Student: The target is a MORN repeat variant from Streptomyces, with this sequence: MTSPKRIDIDDPEVDMDGGGNLSYKGEPFTGEVAEYAGDSLISLDEYADGVLHGKSQEWHLNGTLSSAGRAKHGHPVGTWKQWHPNGSIASERVFAAAGRTMLSDRAWDENGNLTREWQRNTD

The starting nanobody, numbered sequentially rather than by an antibody scheme, is: EVQLVESGGGLVQPGRSLTLSCAASGSTVSLKPMGWYRQAPGKQRELVAAIILRTTTYADSVKGRFTISRDNAKNSIYLQMNSLRPEDTALYYCARPIFVDGFLAYWGQGTQVTVSS

Predicted structure:
């Protein structure tokens, strides 16, 4: 096993439906799907059988990470983080390991001040 | 944090055109799903147009009159509205759809379009 197959989302042979299911040359795709703005990588997502599954990453145009998390069968799981363009944390959302349920949500402004905080079942 | 700001709404006569803009900040507009929705007073919010990769979809009521587009260099999406009718009067929102299970859709504040003679 050398490396996973990677394709460009802008490839004419890539198609996606309204639910985000992705095919390449008419077949459900397994591998990494990249998106570029010019020469800059702005998105990199792992797919299994046409469904978002594995790592999901996005970058600001300045090259810093803007979003990172994991998906399982098209749904977020675990910790999802977003960052401001200056590199400081903008939000942190935690999803149940089985998916589909958000357990907590926190957000910060560009100066690091907490602006939003919520947790499920807090009593 | 992701923010979407709509602009371009206004008061226009029937048959005229408007272009709505949606500028994103806090994330990069991409080929992933985005869309325009509208809500008239006393009515439910409805999908107007969506763009997924290079494929566009439209509500039946606007097909042939409205065109959604995306400009990644300007980090924006647009809605070109031609041949406007009074029934197009509504507050128009852009949205970035997200995972269903608690990962919220990002919505703009809306821009008002009013079509009357």
């Amino acid at each position: 096993m050398t490396s996973p197959k990677r394709i460009d989302i802008d490839d004419p042979e890539v198609d996606m439906d309204g639910g985000g299911n992705l095919s390449y040359k008419g077949e459900p795709f397994t591998g990494e799907v990249a998106e570029y703005a010019g020469d800059s990588l702005i998105s990199l997502d792992e797919y299994a059988d046409g469904v978002l599954h594995g790592k999901s990453q996005e970058w600001h145009l300045n090259g810093t990470l803007s979003s990172a998390g994991r998906a399982k069968h098209g749904h977020p799981v675990g910790t999802w983080k977003q960052w401001h363009p200056n590199g400081s944390i903008a939000s942190e959302r935690v999803f149940a390991a089985a998916g589909r349920t958000m357990l907590s949500d926190r957000a910060w402004d560009e100066n690091g001040n907490l602006t939003r905080e919520w947790q499920r079942n807090t009593d | 944090e992701v923010q979407l700001v709509e602009s371009g709404g206004g008061l226009v006569q029937p048959g005229r055109s408007l272009t709505l803009s949606c500028a994103a900040s806090g994330s990069t507009v991409s080929l992933k799903p985005m869309g325009w929705y509208r809500q008239a007073p006393g009515k439910q919010r409805e999908l107007v147009a969506a763009i997924i990769l290079r494929t566009t979809t439209y509500a039946d009521s606007v097909k042939g009159r409205f065109t959604i587009s995306r400009d990644n260099a300007k980090n924006s999406i647009y809605l070109q509205m031609n041949s406007l009718r009074p029934e197009d009067t509504a507050l128009y929102y852009c949205a970035r759809p997200i995972f269903v299970d608690g990962f919220l859709a990002y919505w703009g504040q809306g821009t008002q379009v009013t079509v009357s003679s």

Tutor: All the structures and binding effects here are computed predictions, with no experiment behind them.

Student: With alanine in place of the binder's Phe103, is binding stronger or weaker?

Tutor: Stronger, by prediction. In CDR3, Phe103 rests against the target's Phe95, whereas alanine meets the target's Pro76 and the binder shifts. Binder Lys32 also switches a salt bridge from target Glu58 to Glu35. The smaller side chain may let the loop settle more comfortably. This variant becomes the template, the best design so far, on which further changes are made.

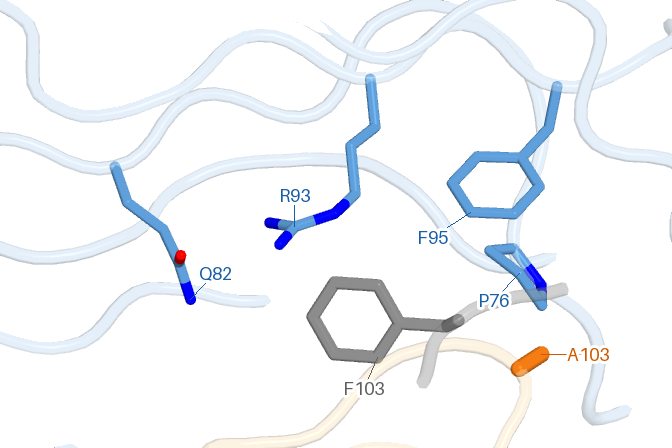
Alanine (orange) in place of binder Phe103 (gray), with target Pro76, Gln82, Arg93 and Phe95 in blue. Here and below, any dashes link polar atoms that lie close in one sampled model; a bond that most other predictions lack is treated as absent in the text.

Student: Does tyrosine in place of Leu53 weaken or strengthen the binder's grip?

Tutor: It weakens the predicted grip. Leu53, in CDR2, lies along the target's Val14, Asp15 and Met16, while tyrosine keeps only Met16. A compact aliphatic side chain seems to fit this strand better than a long, flat aromatic one.

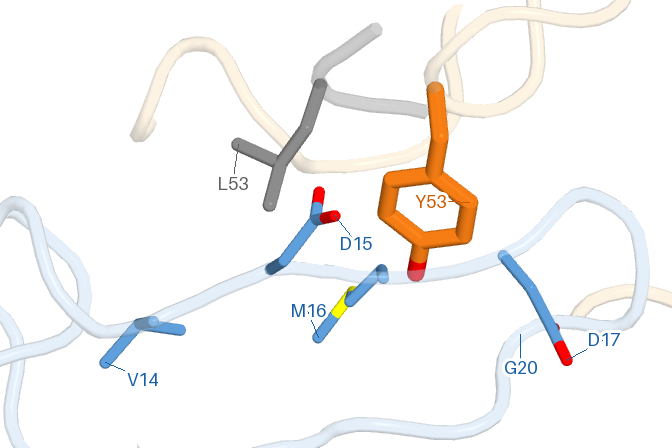
Tyrosine in place of binder Leu53, with target Val14, Asp15 and Met16.

Student: Is binding preserved with leucine in place of the binder's Ile98?

Tutor: No, it is predicted to fall. Both CDR3 side chains touch the target's Trp80, so that contact alone doesn't explain it. Polar contacts rearrange elsewhere, with some gained but binder Arg54 losing its salt bridge to target Asp15. Isoleucine's branch near the backbone may help hold the loop's shape.

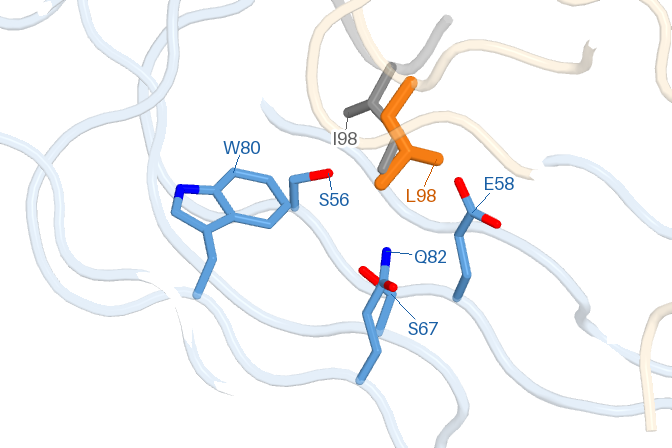
Leucine in place of binder Ile98, with target Glu58, Trp80 and Gln82.

Student: Should the variant with leucine in place of Pro97 bind worse than the template?

Tutor: No, it is expected to bind better. Neither residue makes a lasting contact with the target, but nearby in CDR3, Val100 gains one with the target's Gly20. The benefit is probably indirect, perhaps because removing proline's ring frees the backbone. Leu97 joins Ala103 in the template.

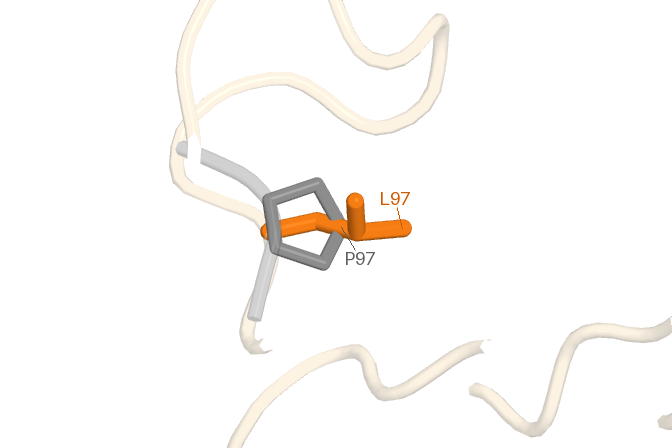
Leucine in place of binder Pro97, with no target residue near enough to show.

Student: Which word fits binding with glutamine in place of the binder's Asp101, stronger or weaker?

Tutor: Weaker, in the model. This CDR3 aspartate only grazes the target's His75, and glutamine only grazes its Gly19, so the local contacts explain little. Farther away, binder Arg54 loses its salt bridge to target Asp15, and binder Thr55 comes off target Asp17.

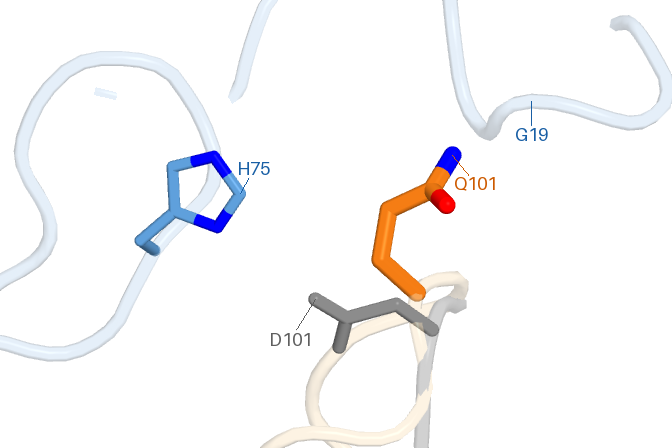
Glutamine in place of binder Asp101, with target Gly19 and His75.

Student: Does threonine in place of Leu53 tighten or loosen the binder's hold?

Tutor: It loosens the modeled hold. Threonine forms a hydrogen bond to the backbone of the target's Met16 but gives up leucine's packing against Asp15 and Met16. Taken with tyrosine, this suggests that the strand favors a well-fitted nonpolar surface, which one hydrogen bond doesn't replace.

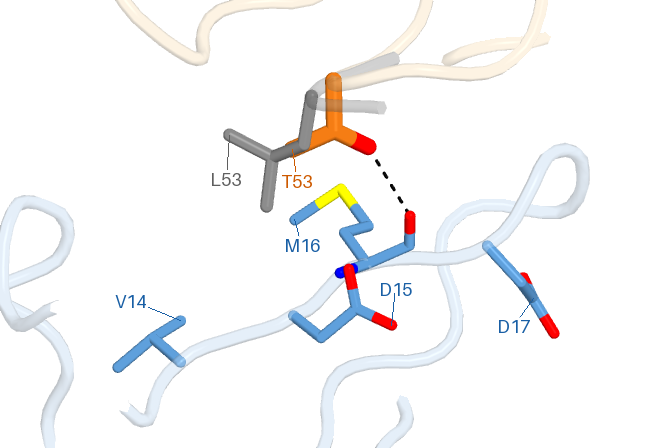
Threonine in place of binder Leu53, with target Val14 through Asp17.

Student: Does binding hold up with asparagine in place of the binder's Ile98?

Tutor: No, predicted binding drops sharply. Isoleucine sits against the target's Trp80, but the asparagine variant can't be placed reliably on the target, so its contacts are unknown. A polar amide is plausibly a poor partner for that ring, and since leucine also falls short, shape seems to matter along with hydrophobicity.

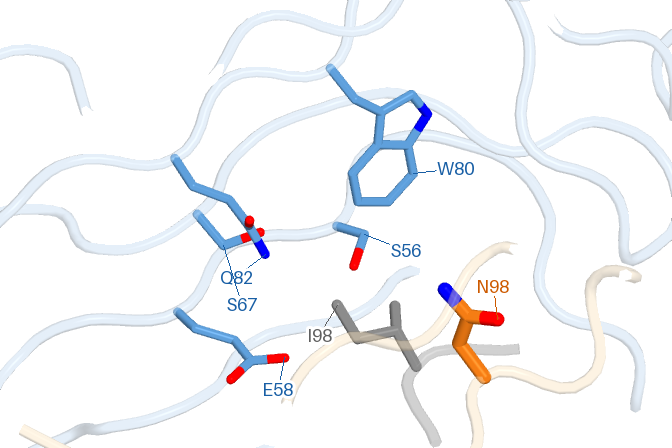
Asparagine in place of binder Ile98, overlaid on the template's pose, with target Glu58, Trp80 and Gln82.

Student: Would isoleucine in place of Leu104 make the binder worse than the template?

Tutor: Yes, far worse by prediction. Leu104, in CDR3, nestles against the target's Trp80 and Arg93. With isoleucine, no dependable bound arrangement emerges, so there are no new contacts to compare. The two residues are the same size, which hints that branching next to the backbone is unwelcome here.

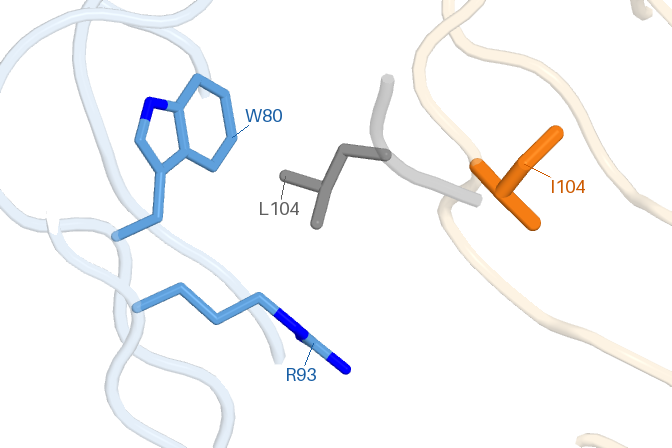
Isoleucine in place of binder Leu104, overlaid on the template's pose, with target Trp80 and Arg93.

Student: Is binding stronger or weaker with histidine in place of the binder's Thr28?

Tutor: Neither; the predictions are about equal. Thr28, in CDR1, just brushes the target's Glu35, and histidine brushes both Glu35 and Ile42. This looks like an edge position with room for a ring but little to gain from it. The template stays as it is.

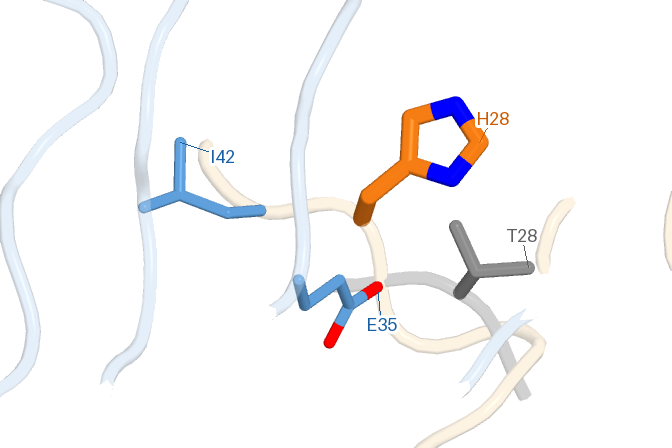
Histidine in place of binder Thr28, with target Glu35 and Ile42.

Student: Does tryptophan in place of Phe99 weaken or strengthen the binder's grip?

Tutor: It greatly weakens the computed grip. Phe99, in CDR3, fits among the target's Leu52, Ala71, Gly74, His75, Pro76 and Trp80. Tryptophan loses Ala71 and Trp80, and the binder moves. The double ring is probably too large for this mostly nonpolar pocket.

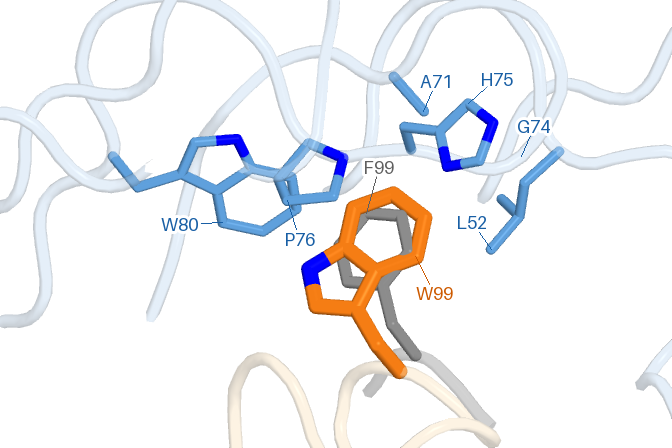
Tryptophan in place of binder Phe99, with target Leu52, Ala71, Gly74, His75, Pro76 and Trp80.

Student: Is binding preserved with tyrosine in place of the binder's Phe99?

Tutor: No, it is predicted to be much reduced. Tyrosine keeps most of the pocket contacts but loses the target's Trp80, and again the binder shifts. Its only addition is a hydroxyl, so the pocket may lack either the room or a polar partner for that group.

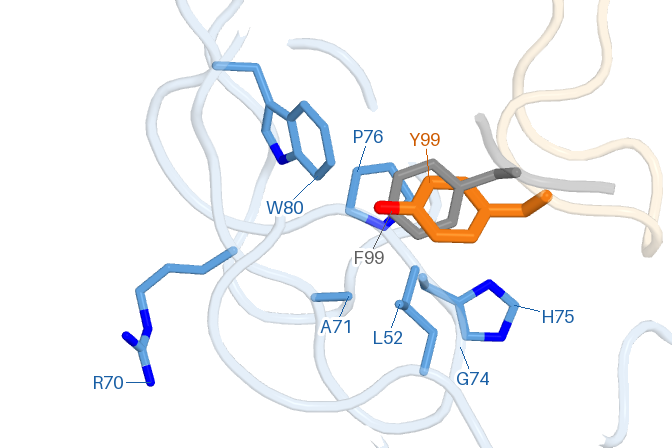
Tyrosine in place of binder Phe99, with target Leu52, Ala71, Pro76 and Trp80.

Student: Should the variant with tyrosine in place of Leu104 bind worse than the template?

Tutor: Yes, it is expected to be worse. Tyrosine keeps the target's Trp80 and Arg93, adds Pro76 and Phe95, and forms a hydrogen bond to Arg93. Among the rearrangements elsewhere, however, binder Lys32 loses target Glu35, and binder Glu1 loses its backbone hydrogen bond to target His60. Accommodating the ring may cost more than its extra contacts repay.

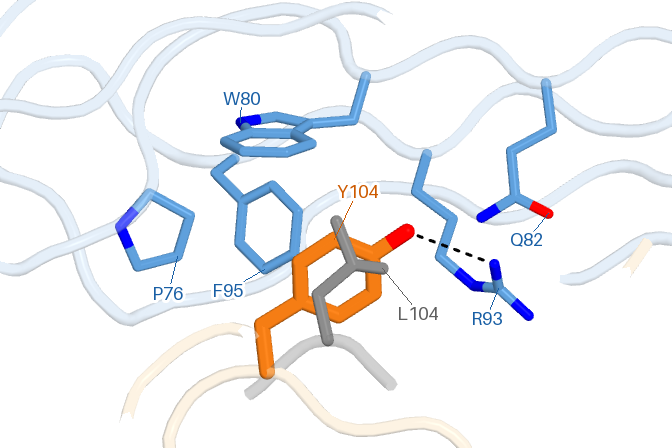
Tyrosine in place of binder Leu104, with target Pro76, Trp80, Arg93 and Phe95.

Student: With proline in place of the binder's Val100, is binding stronger or weaker?

Tutor: Weaker, as modeled. Both residues lie against the target's loop at Gly19 and Gly20, so the contacts offer no explanation. Proline restricts the backbone and removes its amide hydrogen, either of which might disturb CDR3.

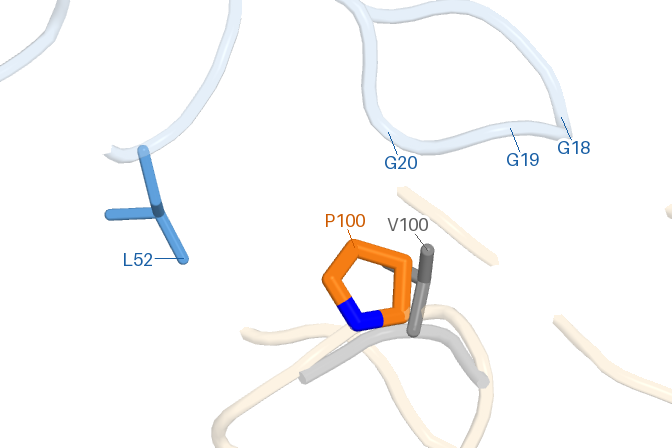
Proline in place of binder Val100, with target Gly18, Gly19, Gly20 and Leu52.

Student: What does histidine in place of Phe99 do to the binder's grip?

Tutor: It weakens the predicted grip severely. Histidine still reaches the target's His75, Pro76 and Trp80, but no longer Leu52, Ala71 or Gly74. The smaller, more polar ring apparently leaves part of the pocket unfilled, so keeping Trp80 is not enough.

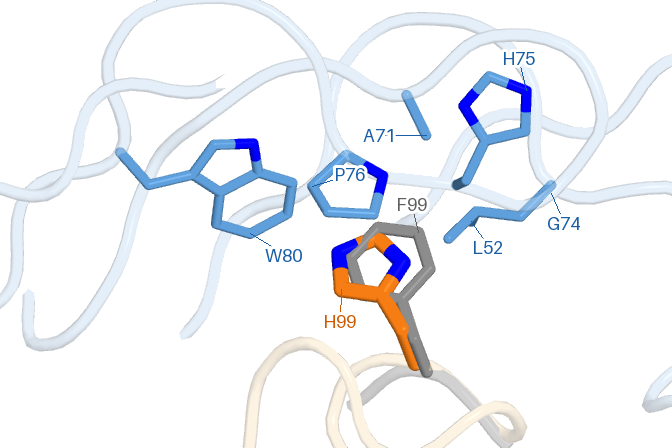
Histidine in place of binder Phe99, with target Leu52, Ala71, Gly74, His75, Pro76 and Trp80.

Student: Is binding maintained with proline in place of the binder's Ala103?

Tutor: No, the computed loss is large. Proline keeps the target's Pro76 and adds Phe95, but binder Val100 leaves target Gly20, and binder Lys32 loses its salt bridge to target Glu35. Since alanine also outperforms phenylalanine, this position seems to suit a small residue that leaves the backbone unconstrained.

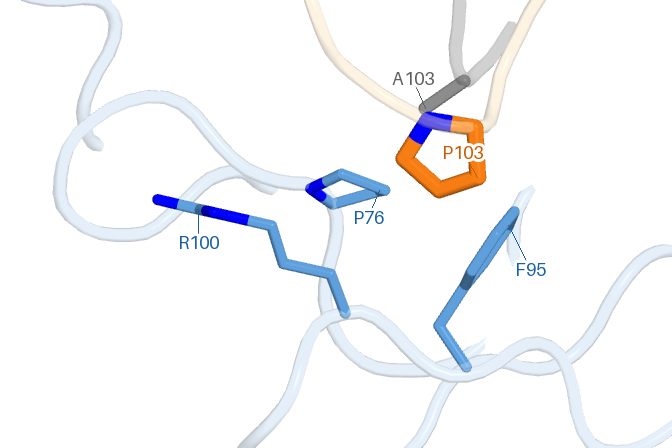
Proline in place of binder Ala103, with target Pro76, Phe95 and Arg100.

Student: Would the variant with glutamine in place of Arg96 bind worse than the template?

Tutor: Yes, worse according to the prediction. Arg96, at the base of CDR3, forms a salt bridge with the target's Glu58. Glutamine is shorter and uncharged and finds no stable partner on the target, so the missing charge pair is the likely cause.

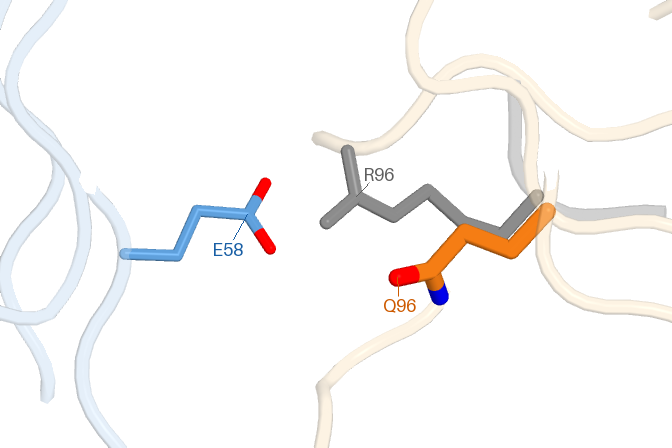
Glutamine in place of binder Arg96, with target Glu58.

Student: Stronger or weaker with serine in place of the binder's Lys32?

Tutor: Predicted binding is weaker. Lys32 reaches from CDR1 to form salt bridges with the target's Glu35 and Asp45 and a hydrogen bond with its Ser43. Serine hardly reaches even Glu35. This acidic patch appears to need lysine's length and positive charge.

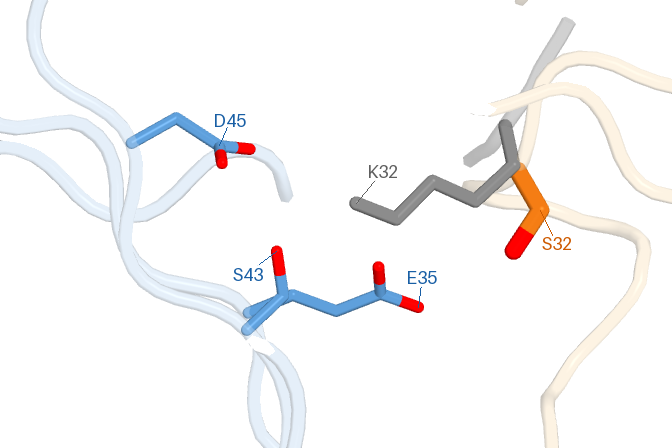
Serine in place of binder Lys32, with target Glu35, Ser43 and Asp45.

Student: Does alanine in place of Thr28 weaken or strengthen the binder's hold?

Tutor: It strengthens the modeled hold. Threonine's faint touch on the target's Glu35 goes, and alanine has no consistent contact of its own. Elsewhere, binder Leu53 picks up target Ile9, and binder Tyr106 trades a hydrogen bond to target Glu58 for packing against Gln82. A subtle resettling may be responsible, though the contacts give no clear cause. Ala28 enters the template.

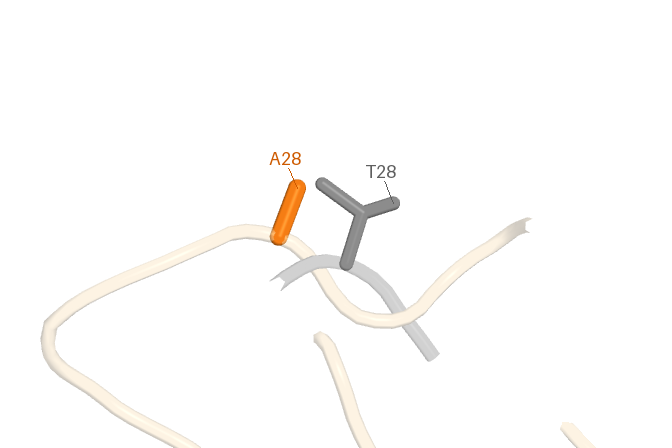
Alanine in place of binder Thr28, with the earlier binder overlaid on the new pose and no target residue near enough to show.

Student: Which design comes out best overall?

Tutor: The one combining alanine in place of Thr28, leucine in place of Pro97 and alanine in place of Phe103. It is predicted to bind far better than the starting nanobody, and its interface is modeled with confidence. Its sequence is: EVQLVESGGGLVQPGRSLTLSCAASGSAVSLKPMGWYRQAPGKQRELVAAIILRTTTYADSVKGRFTISRDNAKNSIYLQMNSLRPEDTALYYCARLIFVDGALAYWGQGTQVTVSS

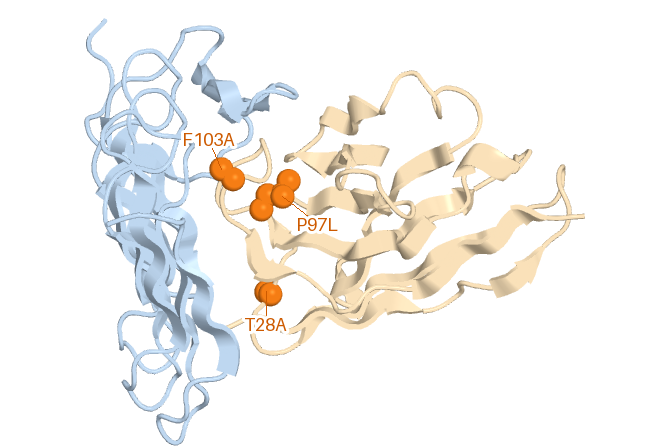
The whole final complex, with the target pale blue, the binder pale orange, and binder side chains Ala28, Leu97 and Ala103 as orange spheres.

Student: So what does this target want from a binder?

Tutor: The predictions favor a closely fitted hydrophobic CDR3 around the target's Trp80. On the binder, that means phenylalanine at 99, isoleucine at 98 and leucine at 104, where even near relatives do worse. Binder Val100 covers the target's glycine loop, and in CDR2, Leu53 suits the strand at the target's Asp15 and Met16.

They also favor long, positive side chains facing the target's acidic residues: binder Lys32 with Glu35, and binder Arg96 with Glu58. Binder Arg54 pairs similarly with Asp15, though no variant tests it. Among the binder's positions with little direct contact, they prefer alanine at 28 and 103, leucine at 97 and aspartate at 101.

They argue against proline at binder positions 97, 100 and 103, aromatic rings at 53, 103 and 104, and polar replacements in the hydrophobic core. Extra contacts from one side chain are no guarantee of better predicted binding if the rest of the interface has to rearrange around it.